Mutating an antibody Fv against UPF0102 protein OMM_06521

The target was UPF0102 protein OMM_06521 from Desulfobacterales, or possibly one domain of it. Its site comprised a helical face, a neighboring strand and an adjoining loop, with charged side chains scattered among hydrophobic ones.

Target sequence: MKDKRHQLGKDSETLAVNYLLENGYTIIQRNFRTKGGEIDIIARENNTLVFVEVKSRTSTRYGHALQSLTHRQKKRLTKTALMYLHQHQMKNQSARFDVVAIQKKQYTGTDIRLIKNAFEIMS

Starting Fv: VH: QVQLVQSGAEVKKPGSSVKVSCKASGYLFTYYAMHWVRQAPGQGLEWMGVIDPYDDITDYNQRFKGRVTITADESTSTAYMELSSLRSEDTAVYYCARPSSRNWGLGYWGQGTLVTVSS VL: DIVMTQTPLSLSVTPGQPASISCRSSRSLLDSDGDTLLHWYLQKPGQSPQLLIYKVSDRRIGVPDRFSGSGSGTDFTLKISRVEAEDVGVYYCSQSLDYPYTFGQGTKLEIK

Predicted complex (target, then binder):
């Protein structure tokens, strides 16, 4: 069996971008970084700005990929998203967080889920 | 853009074999299974089998067991379906199809390849 | 194999009127992740099949909202609230719970 664990990590953002495009999103930016954190993908669905976190796993043993986001991680993502909105003067912009969860299933391809409104902005 | 482009129509004699190709583009080939589905004239859809190009594991509809072979070539992003010992009832349009996500329906289909088996 | 049974096999509809297609599976299509793996395809004349609705009720991007799916367990329904000329073709339900994947016999939709 080929060891593709590192390859999935490298490919996961591309899989997510492609899945978002297939579902009618447009991509604004990838890998937006601040000193306090990073947003994997910034996209748009209709008139809504969408901040997207990509999570991937090679097994279902530990549950869904979404279940791995900690309170601390959500706070960091929220802070980074608010910085993006501030920098672009988007105080009236409709915005949300989505998660693209990627699970490599044994031999039957890849399970890709788009979870809209995956969590609320945290203070 | 996901595209699945199949090889052209074929006319075959009974007892021979046919090999249909399906060239994939616009996505990461090894992350999605490739399915084969056929449709006899005026009939419904019949699933033939699947390959996972990641590890080349296959599963076949038992109706075709021993006659169908599905392969994939990662270097060319191309899947193949070979059907042997052809009979007149194998006359059909043969499709390759890729799921949208693992088992959430077949979201992308090739254009179809007509295989006609006649004496 | 999981048997998929569609009714009716043929349907003739006045434009603007609703249409309803039933699909029954020989066993539950609920998987271990809580998804029900029932899908609907449309094959327009001379074309490859296209996925309309997956997992019972989720519309594929670009599918008009006049198409809706419902059901659970073994009984499923595809509804078209107002049939249009472009809806002509053969509709198939399908399951992806177990190999071999299986399809209903098809329902031919025509405009009268």
């Amino acid at each position: 069996m080929k060891d593709k664990r590192h390859q999935l990590g490298k490919d996961s953002e591309t899989l997510a971008v492609n899945y978002l495009l297939e579902n009618g999103y447009t991509i604004i930016q990838r890998n937006f970084r601040t000193k306090g954190g990073e947003i994997d993908i910034i996209a748009r669905e209709n008139n809504t700005l969408v901040f997207v976190e990509v999570k991937s796993r090679t097994s279902t043993r530990y549950g869904h990929a979404l279940q791995s986001l900690t309170h601390r991680q959500k706070k960091r993502l929220t802070k980074t998203a608010l910085m993006y909105l501030h920098q672009h003067q988007m105080k009236n912009q409709s915005a949300r967080f989505d998660v693209v969860a990627i699970q490599k299933k044994q031999y039957t391809g890849t399970d890709i889920r788009l979870i809209k409104n995956a969590f609320e902005i945290m203070s | 853009q996901v595209q699945l482009v199949q090889s052209g129509a074929e006319v075959k004699k009974p007892g021979s074999s046919v090999k249909v190709s399906c060239k994939a583009s616009g996505y990461l080939f090894t992350y999605y299974a490739m399915h084969w589905v056929r449709q006899a004239p005026g009939q419904g859809l019949e699933w033939m089998g699947v390959i996972d190009p990641y590890d080349d594991i296959t599963d076949y509809n038992q109706r075709f067991k021993g006659r169908v072979t599905i392969t994939a070539d990662e270097s060319t992003s191309t899947a193949y379906m070979e059907l042997s010992s052809l009979r007149s009832e194998d006359t059909a349009v043969y499709y390759c199809a890729r799921p949208s996500s693992r088992n959430w329906g077949l979201g992308y289909w090739g254009q179809g390849t007509l295989v006609t088996v006649s004496s | 194999d999981i048997v998929m049974t569609q009714t009716p096999l043929s349907l003739s509809v006045t434009p603007g009127q609703p249409a309803s297609i039933s699909c029954r599976s020989s066993r539950s299509l609920l998987d271990s992740d809580g998804d029900t793996l029932l899908h609907w395809y449309l094959q327009k004349p001379g074309q490859s099949p296209q996925l309309l609705i997956y997992k019972v009720s989720d519309r594929r991007i670009g599918v008009p909202d006049r198409f809706s799916g419902s059901g659970s367990g073994t009984d499923f329904t595809l509804k078209i609230s107002r049939v249009e000329a472009e809806d002509v073709g053969v509709y198939y339900c399908s399951q992806s719970l177990d190999y071999p994947y299986t399809f209903g016999q098809g329902t031919k939709l025509e405009i009268k």

All structures and binding effects were predicted by computation, and none was measured. Antibody residues are marked HC (heavy chain) or LC (light chain), and unmarked residues belong to the target. Numbering is sequential along each chain. Each round began from the parent, the best design up to that point.

1. The first round tested LC Y54L/I61L. LC Y54, in the framework, had no persistent target contact, while LC I61 in CDR-L2 rested against N23. The pair was expected to reduce affinity greatly. No reliable binding arrangement emerged, so neither mutation could be singled out.

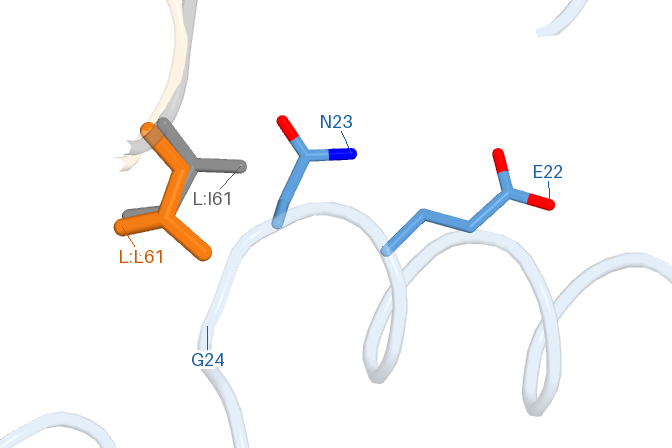
LC I61L is overlaid on the parent's pose near target E22, N23 and G24, with the old side chain gray, the new one orange and target residues blue. Throughout, dashed lines are the polar contacts of just the one model drawn; the text goes by what most predictions agree on, which may be fewer bonds.

2. HC R102N was paired with LC I61L, again changing the residue beside N23. In CDR-H3, HC R102 lay against K105, T108, G109 and D111, hydrogen-bonded to T108 and shared a backbone hydrogen bond with T110. A large loss of affinity was expected, and the complex could not be modelled with confidence. LC I61L, common to both rounds, was a possible cause but had not been tested alone.

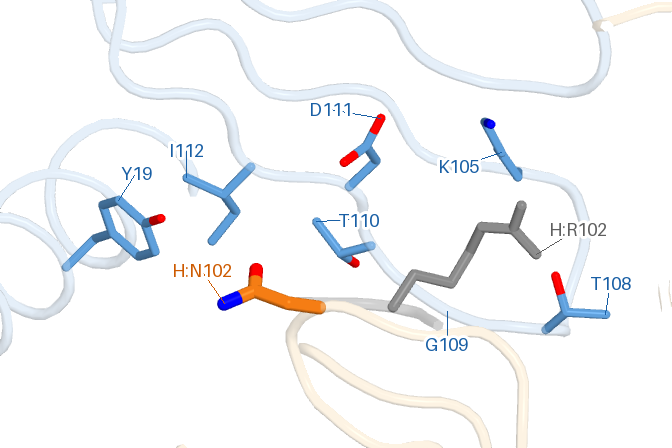
HC R102N is shown with target K105 and T108 through I112.

3. HC S100L/R102K/W104K changed three CDR-H3 residues. HC S100 grazed Y19 and E22, HC R102 lay along the loop and strand, and HC W104 rested on R113. This combination was expected to reduce affinity sharply, and its placement was uncertain. Replacing an aromatic ring with lysine beside the positive R113 may have introduced repulsion.

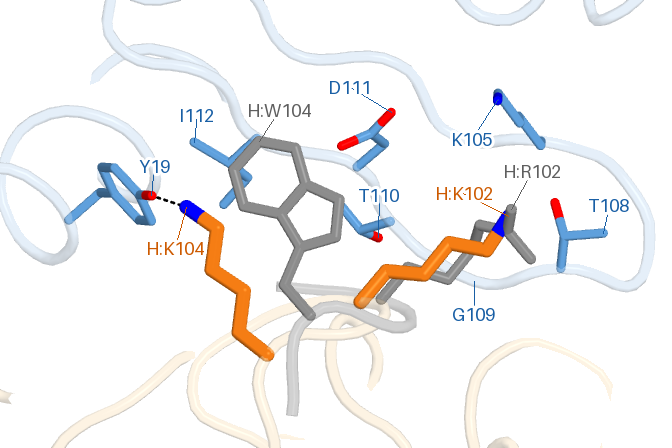
HC R102K/W104K appears with target Y19, K105 and T108 through I112.

4. In HC N103R/W104T, the original asparagine had no lasting contact, whereas the tryptophan lay against R113. Expected affinity fell steeply. No dependable complex was obtained, but threonine could not offer the broad ring face that suits arginine, a plausible contribution to the loss.

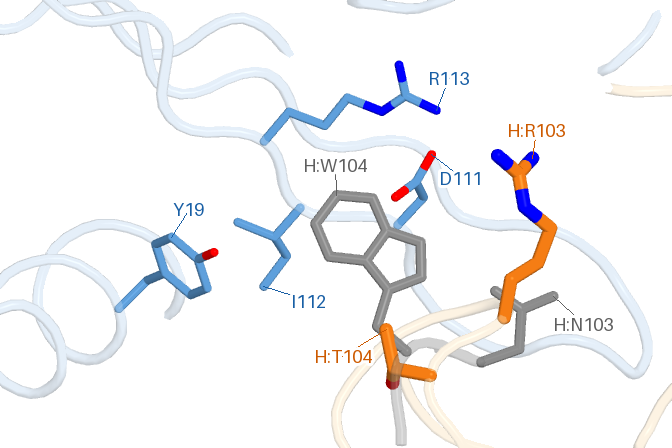
HC N103R/W104T is drawn near target Y19, D111, I112 and R113.

5. HC S100L was next tested alone, replacing the serine that grazed Y19 and E22. It was expected to enhance affinity and entered the parent. Leucine touched the same residues just as lightly, so the contacts did not explain the gain. The result suggested that the loss in round 3 involved the other mutations.

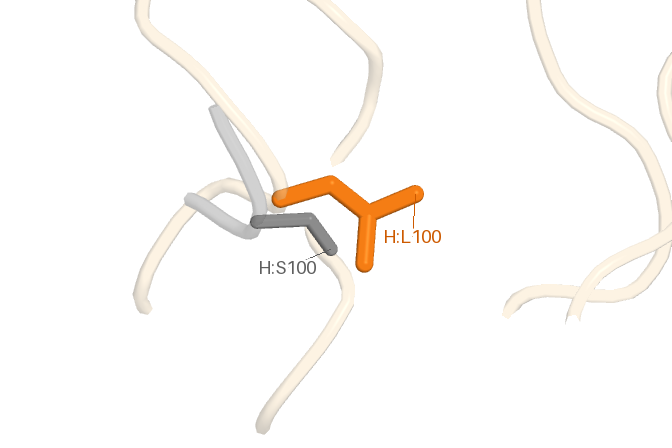
HC S100L is shown with no target residue close enough to draw.

6. HC Y54T/D56E/W104Q altered a CDR-H2 tyrosine against K104, an aspartate without a stable contact and the tryptophan on R113. The set was expected to reduce affinity severely and gave no trustworthy binding geometry. Every variant lacking HC W104 had now fared poorly, implicating its ring, although each also carried other mutations.

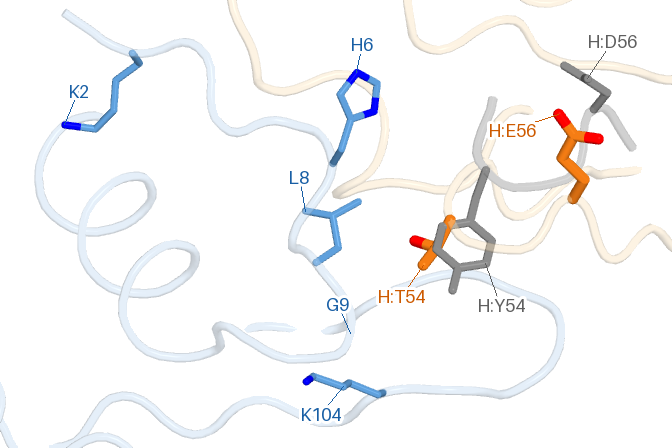
HC Y54T/D56E is shown near target K2, H6, L8, G9 and K104.

7. HC Y108R replaced a CDR-H3 tyrosine that lay against E22 and hydrogen-bonded to it. Affinity was expected to stay about the same, and the parent was retained. Arginine only brushed E22, forming no salt bridge despite its opposite charge. The tyrosine's hydrogen bond therefore seemed dispensable.

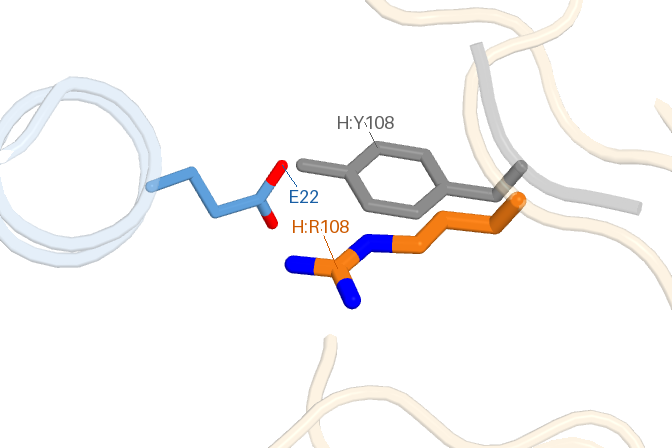
HC Y108R appears beside target E22.

8. HC A33N/R102G changed a CDR-H1 alanine that grazed G109 and the arginine that contacted K105, T108, T110 and D111. Together they were expected to enhance affinity, and both were carried forward. HC G102 kept the backbone bond to T110, HC N33 lightly touched Y107 through G109, and HC N103 settled against T108. The HC D52 bond to the G109 backbone and the HC I57 contact with Y107 disappeared. Removing a positive charge near K105 may have helped, though the two mutations were not separated.

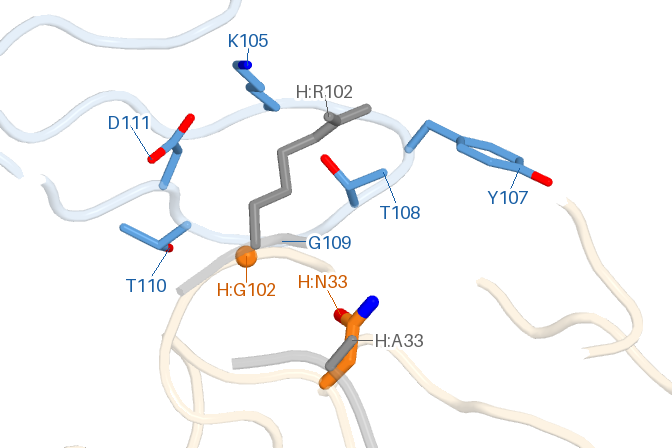
HC A33N/R102G is shown with target K105 and Y107 through D111.

9. HC L106F enlarged a CDR-H3 residue that made no sustained target contact. Little change in affinity was expected, so it was not adopted here. HC I57 regained its contact with Y107, but the phenylalanine remained unengaged, which probably accounted for the neutral result.

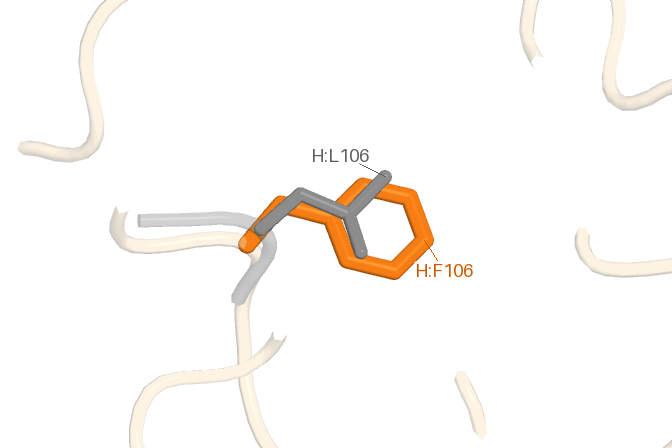
HC L106F is shown without any target residue in drawing range.

10. HC L28V/G102T was combined with LC D35W. HC L28 had nestled against D11, T14 and L15, HC G102 had bonded to the T110 backbone, and LC D35 had formed a salt bridge with R113. The variant was expected to reduce affinity greatly and could not be placed reliably. Poorer helix packing, a disturbed loop or the removal of a charge pair could each have contributed.

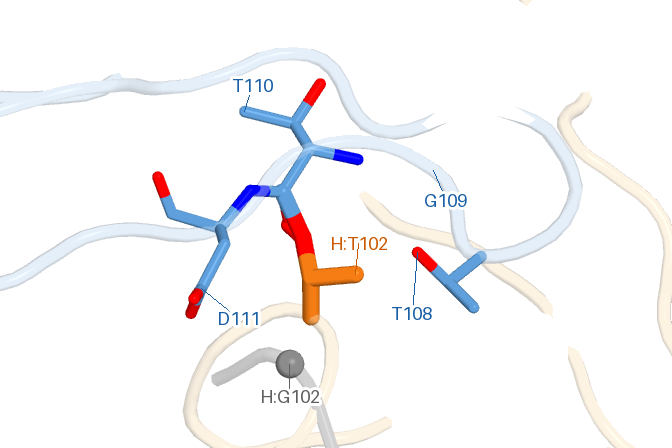
HC G102T is drawn beside target T108 through D111.

11. HC Y54F and LC K55R changed the tyrosine against K104 and a lysine near the like-charged R113. Expected affinity was essentially unchanged, and neither was kept. HC F54 contacted K4, R5 and K104, and HC Y31 gained a hydrogen bond to the L8 backbone, while LC R55 still faced R113. Both mutations largely preserved the original chemistry, a likely reason for the small effect.

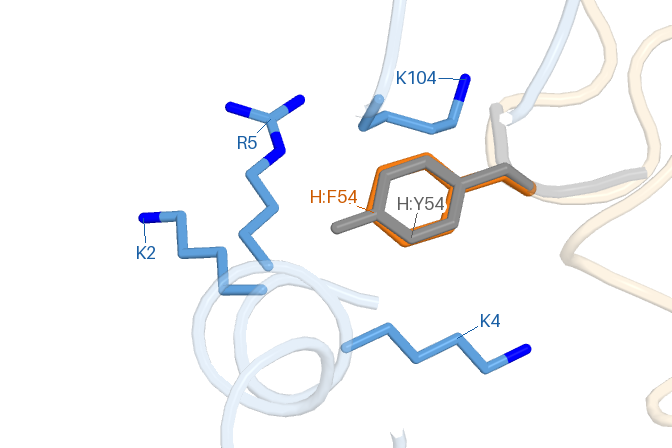
HC Y54F is shown among target K2, K4, R5 and K104.

12. HC I57V shortened a CDR-H2 residue that had no consistent contact in this parent. It was expected to leave affinity much as it was, and the parent stood. Valine also made no lasting contact, so the missing carbon apparently mattered little.

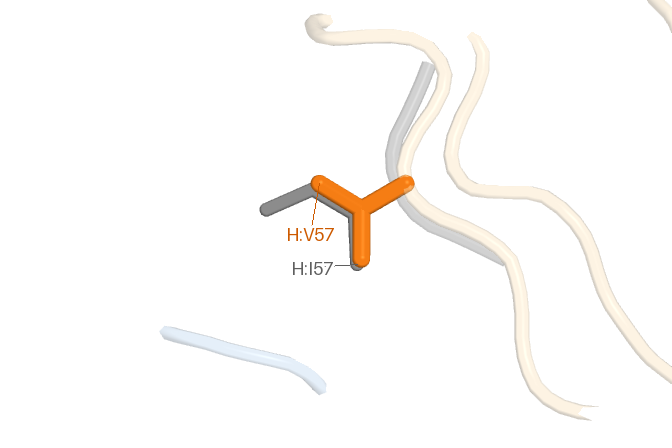
HC I57V appears with no target residue near enough to include.

13. HC D52L/Y54M/L106F replaced an aspartate salt-bridged to K104, the tyrosine against that same lysine and the unengaged CDR-H3 leucine. The trio was expected to enhance affinity and became the parent. HC L52 met G109, HC M54 lay against K4 and K104, and HC F106 stayed off the target. HC D55 now formed salt bridges with both lysines, and HC N33 pressed against T108. Because HC L106F alone had been neutral, the gain probably involved the CDR-H2 pair, which may have let HC D55 take over the charge pairing.

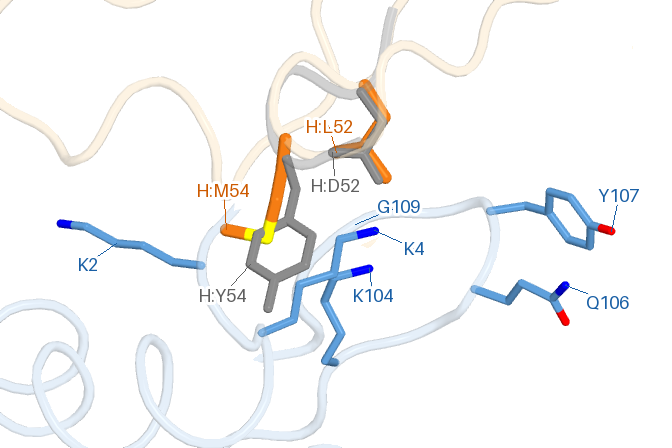
HC D52L/Y54M is shown with target K4, K104, Y107 and G109.

14. HC R98H replaced the CDR-H3 arginine that formed a salt bridge with E22. This single mutation was expected to reduce affinity sharply. Histidine held no stable contact, and HC V2 also lost touch with E22. Being shorter and mostly uncharged, histidine presumably could not sustain the ion pair.

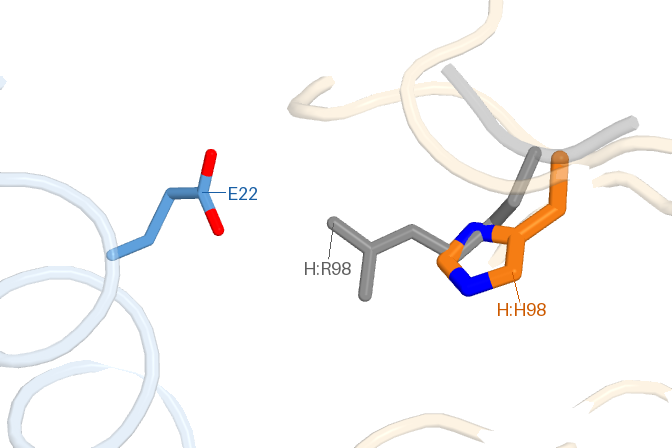
HC R98H is drawn with target E22.

15. HC G102N/N103G exchanged the glycine bonded to T110 with the asparagine resting on T108. A large reduction in affinity was expected. Both interactions vanished, and HC N102 merely skimmed Y19 and D111 through I112 and R113. HC N33 lost its contacts with Y107 and T108, as did HC V2 with E22. New helix contacts from HC Y31, HC Y32 and HC S101 did not compensate, suggesting that the grip on the loop and strand mattered more.

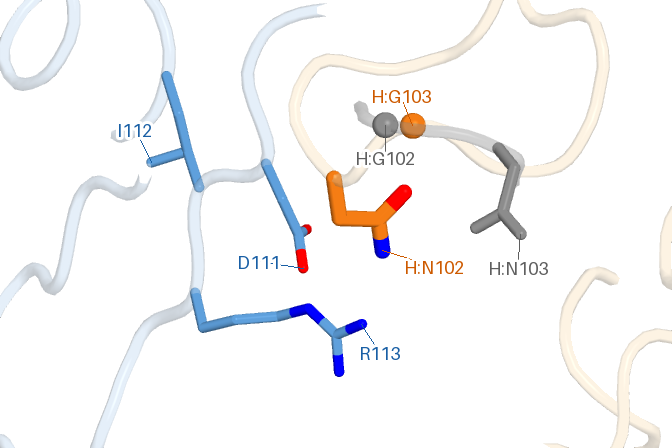
HC G102N/N103G is shown near target D111, I112 and R113, with the parent overlaid on the variant's pose.

16. HC Y108M replaced the tyrosine that touched and hydrogen-bonded to E22. No appreciable change in affinity was expected, and the parent remained. Methionine kept the packing without the hydrogen bond, again suggesting a tolerant position.

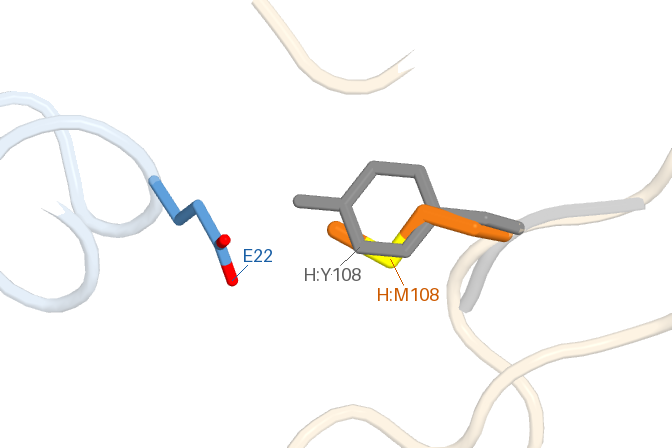
HC Y108M appears next to target E22.

The best design came from round 13 and carried HC A33N/D52L/Y54M/S100L/R102G/L106F with an unchanged LC. Its interface was modelled confidently, and its mutations together were expected to enhance affinity greatly over the starting Fv.

Final Fv: VH: QVQLVQSGAEVKKPGSSVKVSCKASGYLFTYYNMHWVRQAPGQGLEWMGVILPMDDITDYNQRFKGRVTITADESTSTAYMELSSLRSEDTAVYYCARPLSGNWGFGYWGQGTLVTVSS VL: DIVMTQTPLSLSVTPGQPASISCRSSRSLLDSDGDTLLHWYLQKPGQSPQLLIYKVSDRRIGVPDRFSGSGSGTDFTLKISRVEAEDVGVYYCSQSLDYPYTFGQGTKLEIK

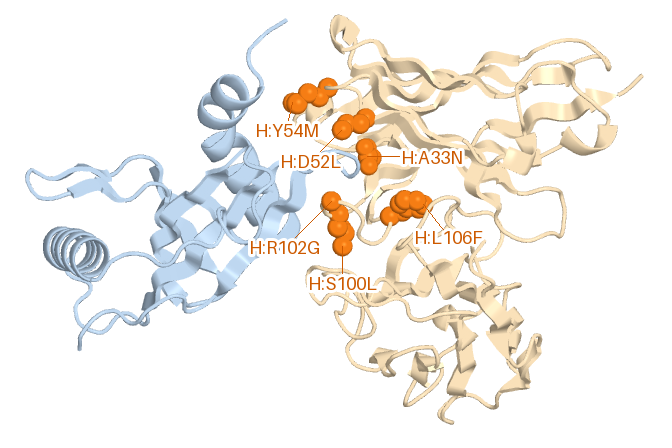
The whole final complex shows the target in pale blue, the Fv in pale orange and side chains that differ from the start as orange spheres.

For this target, the predictions favored a binder that engaged the helix, loop and strand together. On the helix, a long, positive side chain at HC 98 opposite E22 had the clearest support. Hydrophobic HC L28 and aromatic HC Y31 covered D11 and L15, though neither was tested alone. Along the strand, HC Y31 and HC G102 bonded to the T110 backbone and HC S101 to that of I112, while asparagines at HC 33 and HC 103 held T108 in the loop.

Around the target's positive residues, the predictions favored nonpolar packing beside acidic partners: HC L52 and HC M54 with HC D55 near K4 and K104, and aromatic HC W104 with LC D33 and LC D35 at R113. Leucine was preferred to serine at HC 100, and HC 57, HC 106 and HC 108 tolerated the mutations tried. The predictions argued against losing the HC R98 salt bridge or swapping HC G102 and HC N103. Less certainly, because these came only alongside other mutations, they disfavored replacing HC W104, HC L28, LC D35 or LC I61.